# Designing a nanobody against Cmr5

The target is the CRISPR type III-B/RAMP module-associated protein Cmr5 from Paenibacillus aquistagni.

Target sequence: MKSIDHHYAKVAYQCVMQQSEATGSEAESYGRLCHKFPSMVMLNGLRLTATYFYSNHKEDPAYLRYLEDMGQALNFAEWNNIPDAEYRHLSRNALQASIWFKRYAEAILHVNAEQISLYKEGAQK

Starting nanobody, numbered sequentially along the chain: QVQLVESGGGLVQAEGSLRLSCLVSGDTSDKDSKGWYRQAPGKQREFVARIQRGDVTNYADSVRGRFTISKDNSKKTLYLQMGSLQPEDTAVYYCRLLAKDFYWGQGTQVTVSS

Predicted starting complex, target first:
């Protein structure tokens, strides 16, 4: 694992673990955003994706929490003012970091979903 | 209206210590994620430390073991205790709050002389 991937994995783990201590609906919302973000960046680019996340924060606080956590991984805080000179580098790094967030959301928040899955299997009555 | 007011910056010799304070006012929660960033001349603002709900803390690798973030909810104040300061810690330090929106303070200058 590359040094930068180790950093992204560490930050993503810590951030996702923090959300696993939230209520189920908050954890589910955050996990859904972790799942969606990398594909949105691939399809629409980082600037439009970040703008979309920011614009939805009033309806769901998970959007800003995700941007804040991603900013920690990228050492970046100004989602409304992404410098043109840094954009390609930041976009590539954001995509890389977001894959670790997605992996840990599946593993950690999915562990809670695993309990739900096990319950559903056992509740076939 | 949310306001963040930093204080405690100044000039200090290398290996010295400083304690920064950030007074948080307005419509906020003690559980809101809050932290410190810094910006050296010509550089982007970089993460330093944060404290989240459950008092979970995170630190940039460059300050781990030297800086301590803490809060006093009764005083609505966030702190950064900075020890073993080095010239590369010279920057404007900003308080940041994640509440209903992102908020920044205006910053306090920390200068570490060799």
């Amino acid at each position: 694992m590359k040094s930068i991937d180790h950093h992204y994995a560490k930050v993503a783990y810590q951030c996702v673990m923090q959300q696993s201590e939230a209520t189920g609906s908050e954890a589910e919302s955050y996990g859904r955003l972790c799942h969606k973000f990398p594909s949105m960046v691939m399809l629409n680019g980082l600037r439009l994706t970040a703008t979309y996340f920011y614009s939805n924060h009033k309806e769901d606080p998970a959007y800003l929490r995700y941007l804040e956590d991603m900013g920690q991984a990228l050492n970046f805080a100004e989602w409304n003012n992404i410098p043109d000179a840094e954009y390609r580098h930041l976009s590539r790094n954001a995509l890389q970091a977001s894959i670790w967030f997605k992996r840990y959301a599946e593993a950690i928040l999915h562990v809670n979903a695993e309990q739900i899955s096990l319950y559903k299997e056992g509740a076939q009555k | 209206q949310v306001q963040l007011v930093e204080s405690g910056g100044g000039l200090v010799q290398a290996e010295g210590s400083l304690r920064l304070s950030c007074l948080v006012s307005g419509d906020t929660s003690d559980k809101d994620s809050k932290g410190w960033y810094r910006q050296a001349p010509g550089k982007q603002r970089e993460f330093v430390a944060r404290i989240q709900r459950g008092d979970v803390t995170n630190y940039a690798d460059s300050v781990r073991g030297r800086f301590t973030i803490s809060k006093d909810n009764s005083k609505k104040t966030l702190y950064l205790q900075m020890g073993s300061l080095q010239p590369e810690d010279t920057a404007v330090y900003y308080c940041r709050l994640l509440a209903k929106d992102f908020y920044w303070g205006q910053g306090t200058q920390v200068t570490v002389s060799s």

All structures and binding effects described here come from computational prediction, and none from laboratory measurement.

## Mutant 1

Problem: Could mutating binder arginine 53 to lysine strengthen binding?

Solution: No, predicted binding weakens, and the starting design remains the incumbent. This CDR2 residue keeps its backbone hydrogen bond to target Gln18 but trades a salt bridge with Glu26 for one with Glu21. Arginine's broader, branched tip may suit this polar patch better, despite the like charge of target Arg65 nearby.

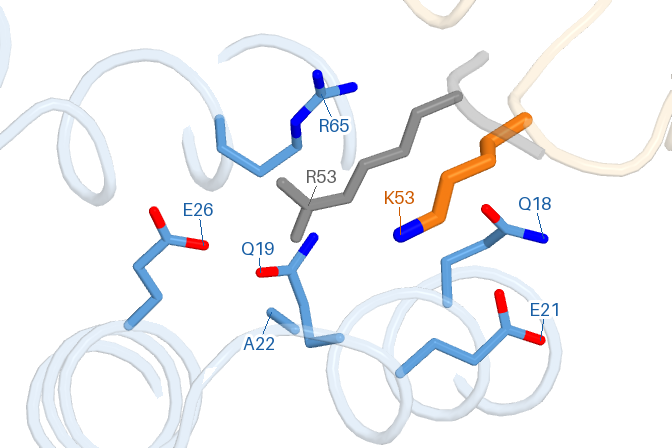
Arginine 53 to lysine, with the old side chain gray, the new one orange, and target residues including Gln18, Glu21 and Glu26 blue. The close-ups each come from a single predicted structure, whose polar contacts are dashed; the text follows the consensus of the predictions, so the two can differ.

## Mutant 2

Problem: True or false: mutating binder phenylalanine 102 to tyrosine would boost affinity.

Solution: False; predicted affinity falls sharply. In CDR3, Phe102 rests against target Tyr54, Leu64 and Glu68, whereas tyrosine keeps only the first two. Binder Leu98 also loses touch with target Arg65. The added hydroxyl may be hard to accommodate, and new contacts from binder Ser33 and Arg50 to target Glu68 do not compensate.

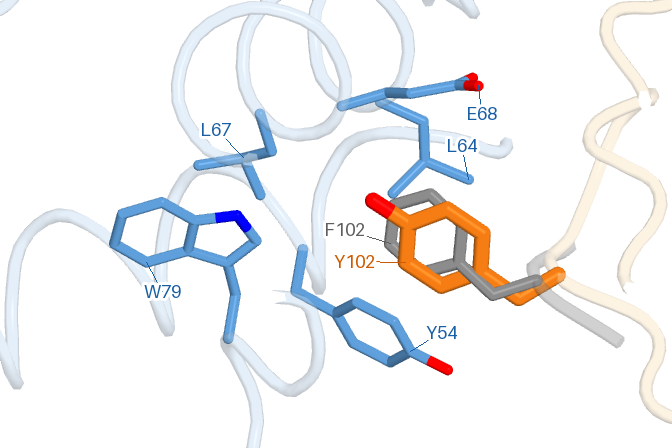
Phenylalanine 102 to tyrosine, beside target Tyr54, Leu64 and Glu68.

## Mutant 3

Problem: Is binder glycine 54 to arginine tolerated without loss of affinity?

Solution: Yes, and predicted affinity even improves. Glycine makes no lasting contact from this CDR2 position, while arginine lies against target Glu21 and forms a salt bridge with it. Reaching this acidic side chain plausibly explains the gain. The mutant becomes the incumbent.

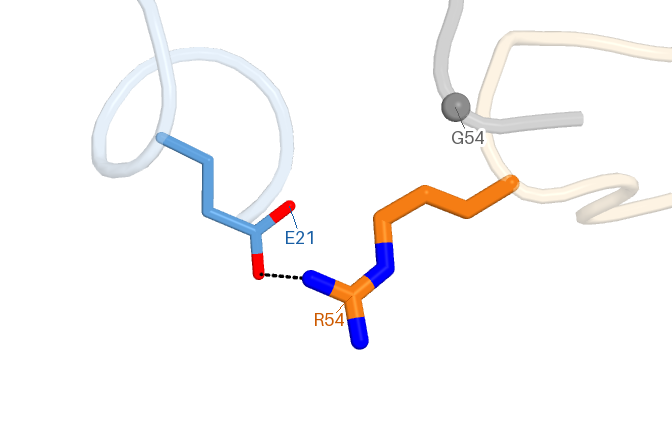
Glycine 54 to arginine, beside target Glu21.

## Mutant 4

Problem: Up, down, or flat: how does binding respond to binder arginine 50 to threonine together with glutamine 52 to serine?

Solution: Down, by prediction. In CDR2, Thr50 hydrogen-bonds to target Gln18 and Gln72 but lacks arginine's salt bridge with Asp69, while Ser52 adds a hydrogen bond to target Glu21. The binder shifts, and its Arg54 loses the salt bridge to Glu21. The missing charge pairs may matter, but neither mutation can be blamed alone.

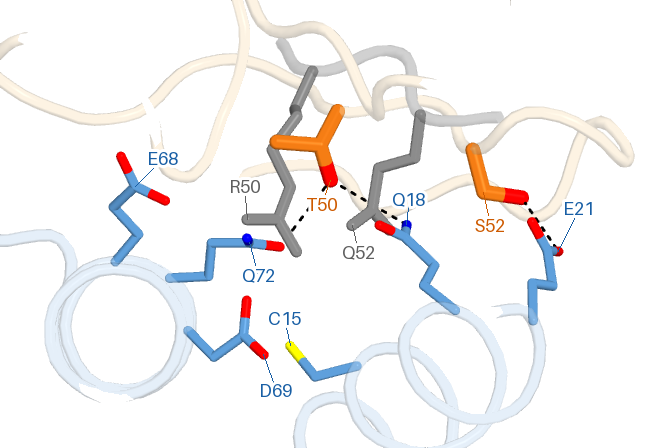
Arginine 50 to threonine and glutamine 52 to serine, with target Gln18, Glu21, Asp69 and Gln72.

## Mutant 5

Problem: What is the expected affinity change for binder valine 56 to methionine?

Solution: None to speak of, so the incumbent keeps valine. Valine in CDR2 only grazes target Gln18, whereas methionine settles against both Gln14 and Gln18. Binder Arg53 exchanges a hydrogen bond to the target's Gln18 backbone for one to Gln19. The extra packing brings no evident benefit.

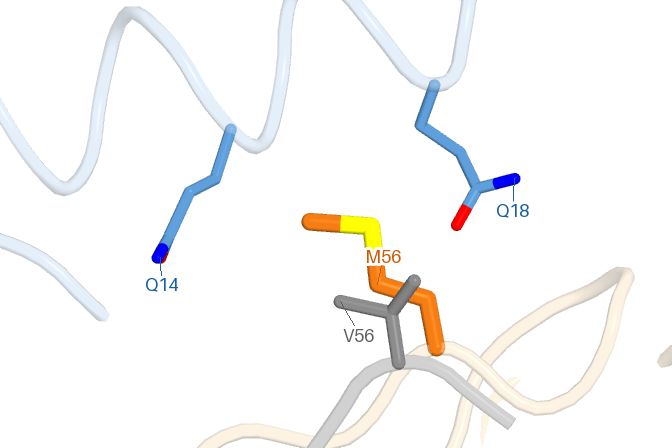
Valine 56 to methionine, near target Gln14 and Gln18.

## Mutant 6

Problem: Could binder phenylalanine 102 to isoleucine tighten the hold on the target?

Solution: No, binding is predicted to be far weaker. The incumbent's ring nestles among target Tyr54, Leu64, Glu68 and Trp79, and with isoleucine the binder cannot be placed reliably. Hydrophobicity alone seems insufficient, perhaps because a branched side chain cannot cover the same surface as a flat ring.

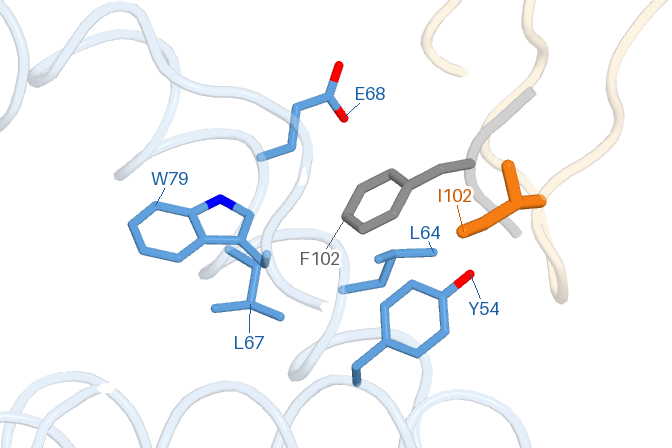
Phenylalanine 102 to isoleucine, with target Tyr54, Leu64, Glu68 and Trp79.

## Mutant 7

Problem: True or false: binder aspartate 101 to proline would raise affinity.

Solution: False; computed affinity drops steeply. Asp101 in CDR3 touches and hydrogen-bonds to target Tyr54, while the proline mutant yields no trustworthy complex. Proline removes a negative charge and restricts the backbone, and either change could unsettle the loop.

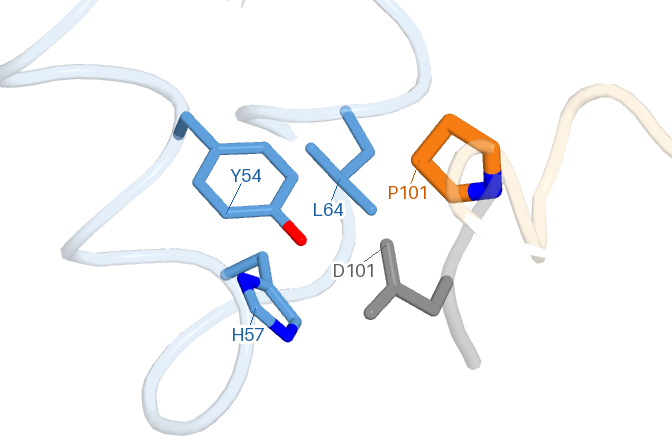
Aspartate 101 to proline, overlaid on the incumbent's pose beside target Tyr54, His57 and Leu64.

## Mutant 8

Problem: Can the binder accept aspartate 101 to tyrosine without losing affinity?

Solution: No, much of the predicted affinity is lost. The side chain leaves target Tyr54 to lean on His57 and Lys58, and binder Phe102 parts from target Trp79. Taken with the proline result, this suggests that an acidic side chain suits the position.

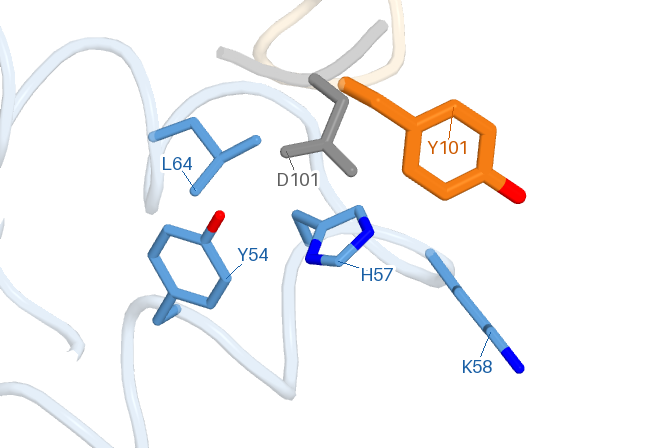
Aspartate 101 to tyrosine, near target Tyr54, His57 and Lys58.

## Mutant 9

Problem: Answer with up, down, or flat: how does binder asparagine 58 to alanine affect binding?

Solution: Flat, in the prediction, and the incumbent stays. Asn58 in CDR2 hydrogen-bonds to target Gln14 and Gln72, which alanine merely brushes. Those bonds may be worth little more than the bonds to water they replace.

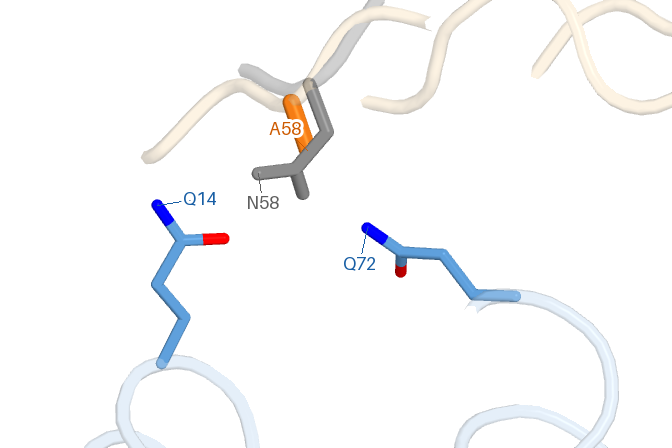
Asparagine 58 to alanine, beside target Gln14 and Gln72.

## Mutant 10

Problem: What affinity change is expected from binder arginine 53 to lysine plus leucine 98 to tyrosine?

Solution: A large predicted decrease. Lys53 loses arginine's hydrogen bonds with target Gln18. In CDR3, Tyr98 bonds to the backbone of target Pro61 but gives up leucine's packing against Glu68. Lysine alone is unfavorable in the starting design, so tyrosine may add to the damage, though its share is not isolated.

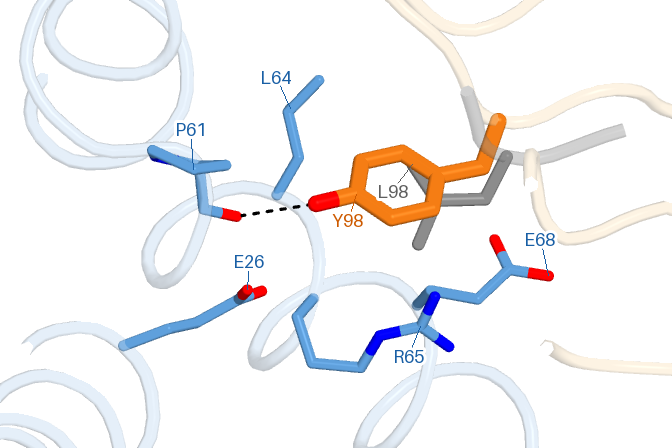
Leucine 98 to tyrosine, with target Pro61, Leu64, Arg65 and Glu68.

## Mutant 11

Problem: Could binder arginine 53 to tyrosine improve binding?

Solution: No, modelled binding declines. The residue's backbone still bonds to target Gln18, but the side chain no longer rests on Gln18 or bonds to its backbone. Since lysine also falls short, arginine's guanidinium group may offer something beyond charge or bulk.

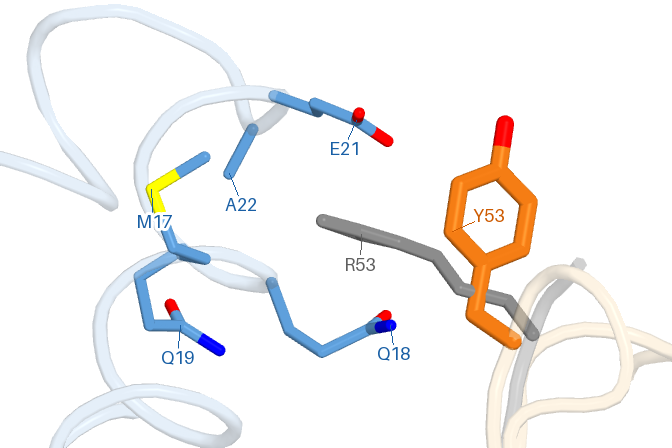
Arginine 53 to tyrosine, near target Gln18, Gln19 and Glu21.

## Mutant 12

Problem: True or false: binder serine 33 to lysine with lysine 100 to asparagine would increase affinity.

Solution: False; predicted affinity is far lower. In the incumbent, Ser33 of CDR1 has no consistent partner, and Lys100 of CDR3 only skims target His57 and Leu64. The mutant has no dependable docked arrangement. These sparse contacts explain neither the loss nor which mutation causes it.

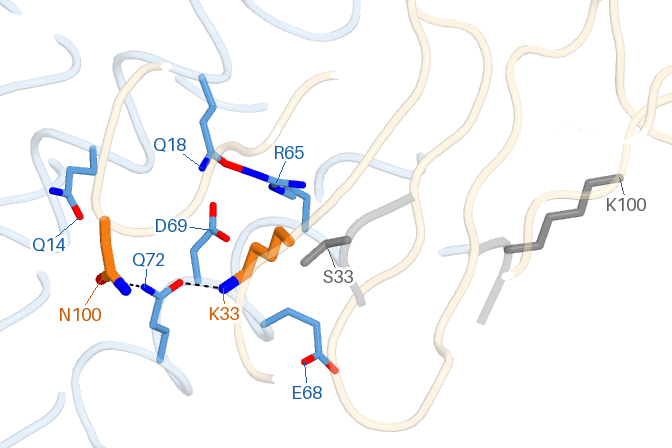
Serine 33 to lysine and lysine 100 to asparagine, with target Arg65, Glu68 and Asp69.

## Mutant 13

Problem: With Arg54 now in the binder, is phenylalanine 102 to tyrosine tolerated?

Solution: No, predicted affinity again falls heavily. Tyrosine holds on to target Tyr54 and Leu64 but loses Glu68 and Trp79. A new salt bridge from binder Arg50 to target Glu68 does not rescue it. The repeat strengthens the inference that this site prefers an unsubstituted ring.

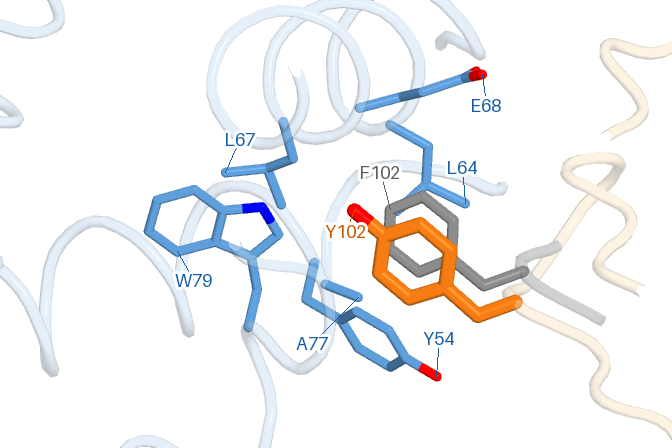
Phenylalanine 102 to tyrosine, among target Tyr54, Leu64, Glu68 and Trp79.

## Mutant 14

Problem: Does binder arginine 50 to glutamine send binding up, send it down, or leave it flat?

Solution: Down, as modelled. Glutamine hydrogen-bonds to target Glu68 and Gln72 but cannot form the salt bridge with Asp69. Both neutral replacements at this position lose that bridge, which suggests that positive charge belongs opposite this acidic patch.

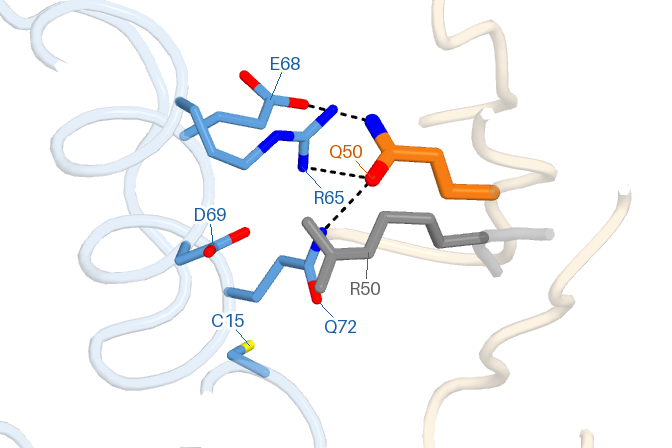
Arginine 50 to glutamine, beside target Glu68, Asp69 and Gln72.

## Mutant 15

Problem: What is the expected affinity change for binder arginine 96 to tyrosine?

Solution: A predicted increase, so Tyr96 joins Arg54 in the incumbent. This CDR3 residue swaps a salt bridge with target Glu68 for a hydrogen bond while still lying against it. Binder Ser33 now also bonds to Glu68, and framework Tyr37 bonds to the backbone of target Gly71 and Phe76. This network apparently outweighs the lost bridge and some lost CDR2 contacts.

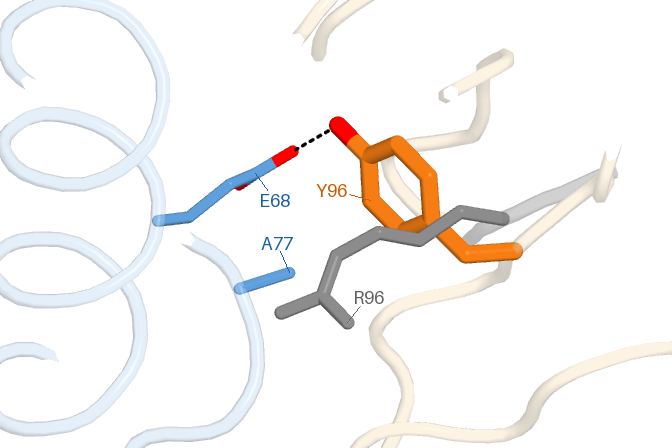
Arginine 96 to tyrosine, near target Glu68 and Ala77.

## Mutant 16

Problem: Could binder leucine 98 to glycine boost binding?

Solution: No, predicted binding suffers badly. Leucine lies across target Leu64, Arg65 and Glu68, and without it no convincing complex emerges. Glycine probably leaves a gap against this helix and may also loosen CDR3.

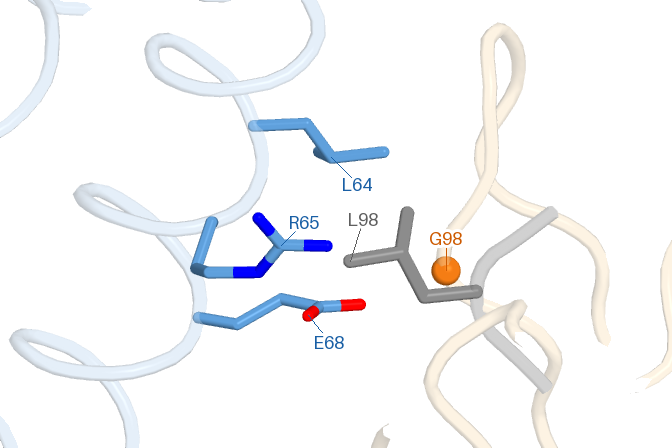
Leucine 98 to glycine, with target Leu64, Arg65 and Glu68.

## Mutant 17

Problem: True or false: binder valine 56 to methionine with aspartate 101 to glutamate would boost affinity.

Solution: True, predicted affinity rises, and both mutations enter the incumbent. Met56 contacts target Gln18 as valine does, while the backbone of binder Thr57 gains a hydrogen bond to Gln18. Glu101 keeps the negative charge but loses aspartate's hydrogen bond to target Tyr54, so that bond appears dispensable. Methionine alone is neutral in an earlier incumbent and glutamate is untested alone, so the credit stays with the pair.

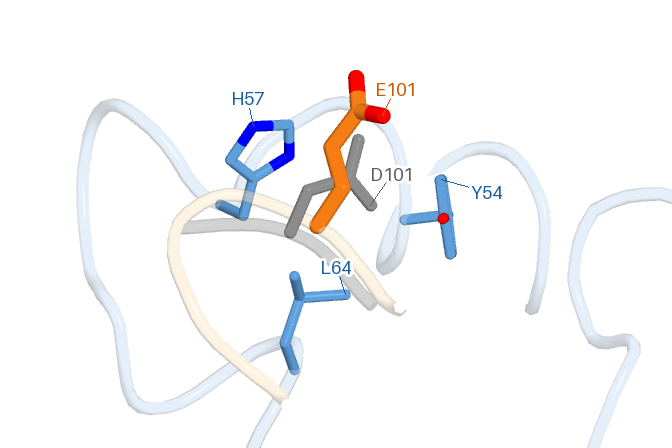
Aspartate 101 to glutamate, near target Tyr54, His57 and Leu64.

## Mutant 18

Problem: Is binder methionine 56 to glutamine tolerated without loss of affinity?

Solution: Yes, predicted affinity is about unchanged, and the incumbent keeps methionine. Glutamine still rests on target Gln18 and adds hydrogen bonds to its backbone and to Glu21, while binder Thr57 loses its bond to Gln18. The gains and the loss may cancel.

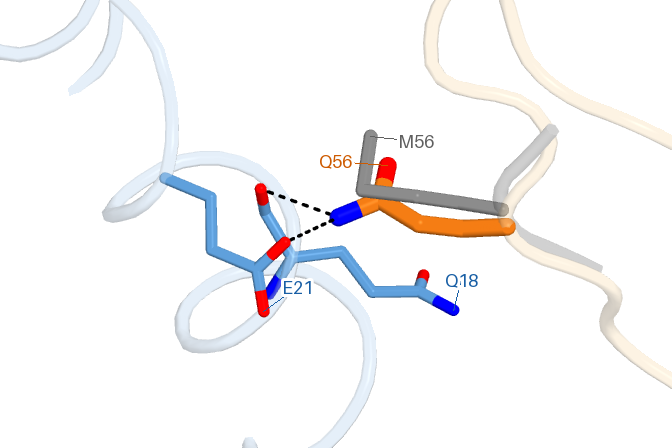
Methionine 56 to glutamine, beside target Gln18 and Glu21.

## What the target wants

The best design is mutant 17, which is predicted to bind far better than the start, with a confidently modelled interface. It carries glycine 54 to arginine, valine 56 to methionine, arginine 96 to tyrosine and aspartate 101 to glutamate.

Final sequence: QVQLVESGGGLVQAEGSLRLSCLVSGDTSDKDSKGWYRQAPGKQREFVARIQRRDMTNYADSVRGRFTISKDNSKKTLYLQMGSLQPEDTAVYYCYLLAKEFYWGQGTQVTVSS

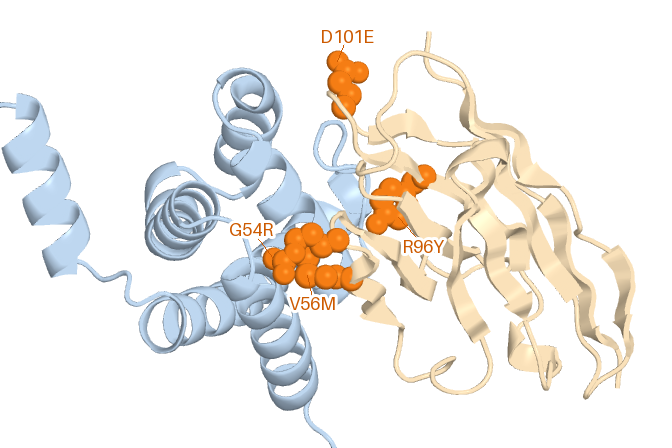
The final complex, with the target pale blue, the binder pale orange, and side chains that differ from the start as orange spheres.

The predictions favor a CDR3 fitted closely around target Tyr54, Leu64 and Glu68, with phenylalanine at 102, leucine at 98, a hydrogen-bonding tyrosine at 96 and an acidic residue at 101. In CDR2 they favor arginines, with 50 facing target Glu68 and Asp69, 53 reaching Gln19 and Glu26, and 54 beside Glu21. Binder positions 56 and 58 are more forgiving.

They argue against neutral side chains at binder position 50, lysine or tyrosine at 53, glycine at 98, proline or tyrosine at 101, and even conservative replacements such as tyrosine or isoleucine at 102.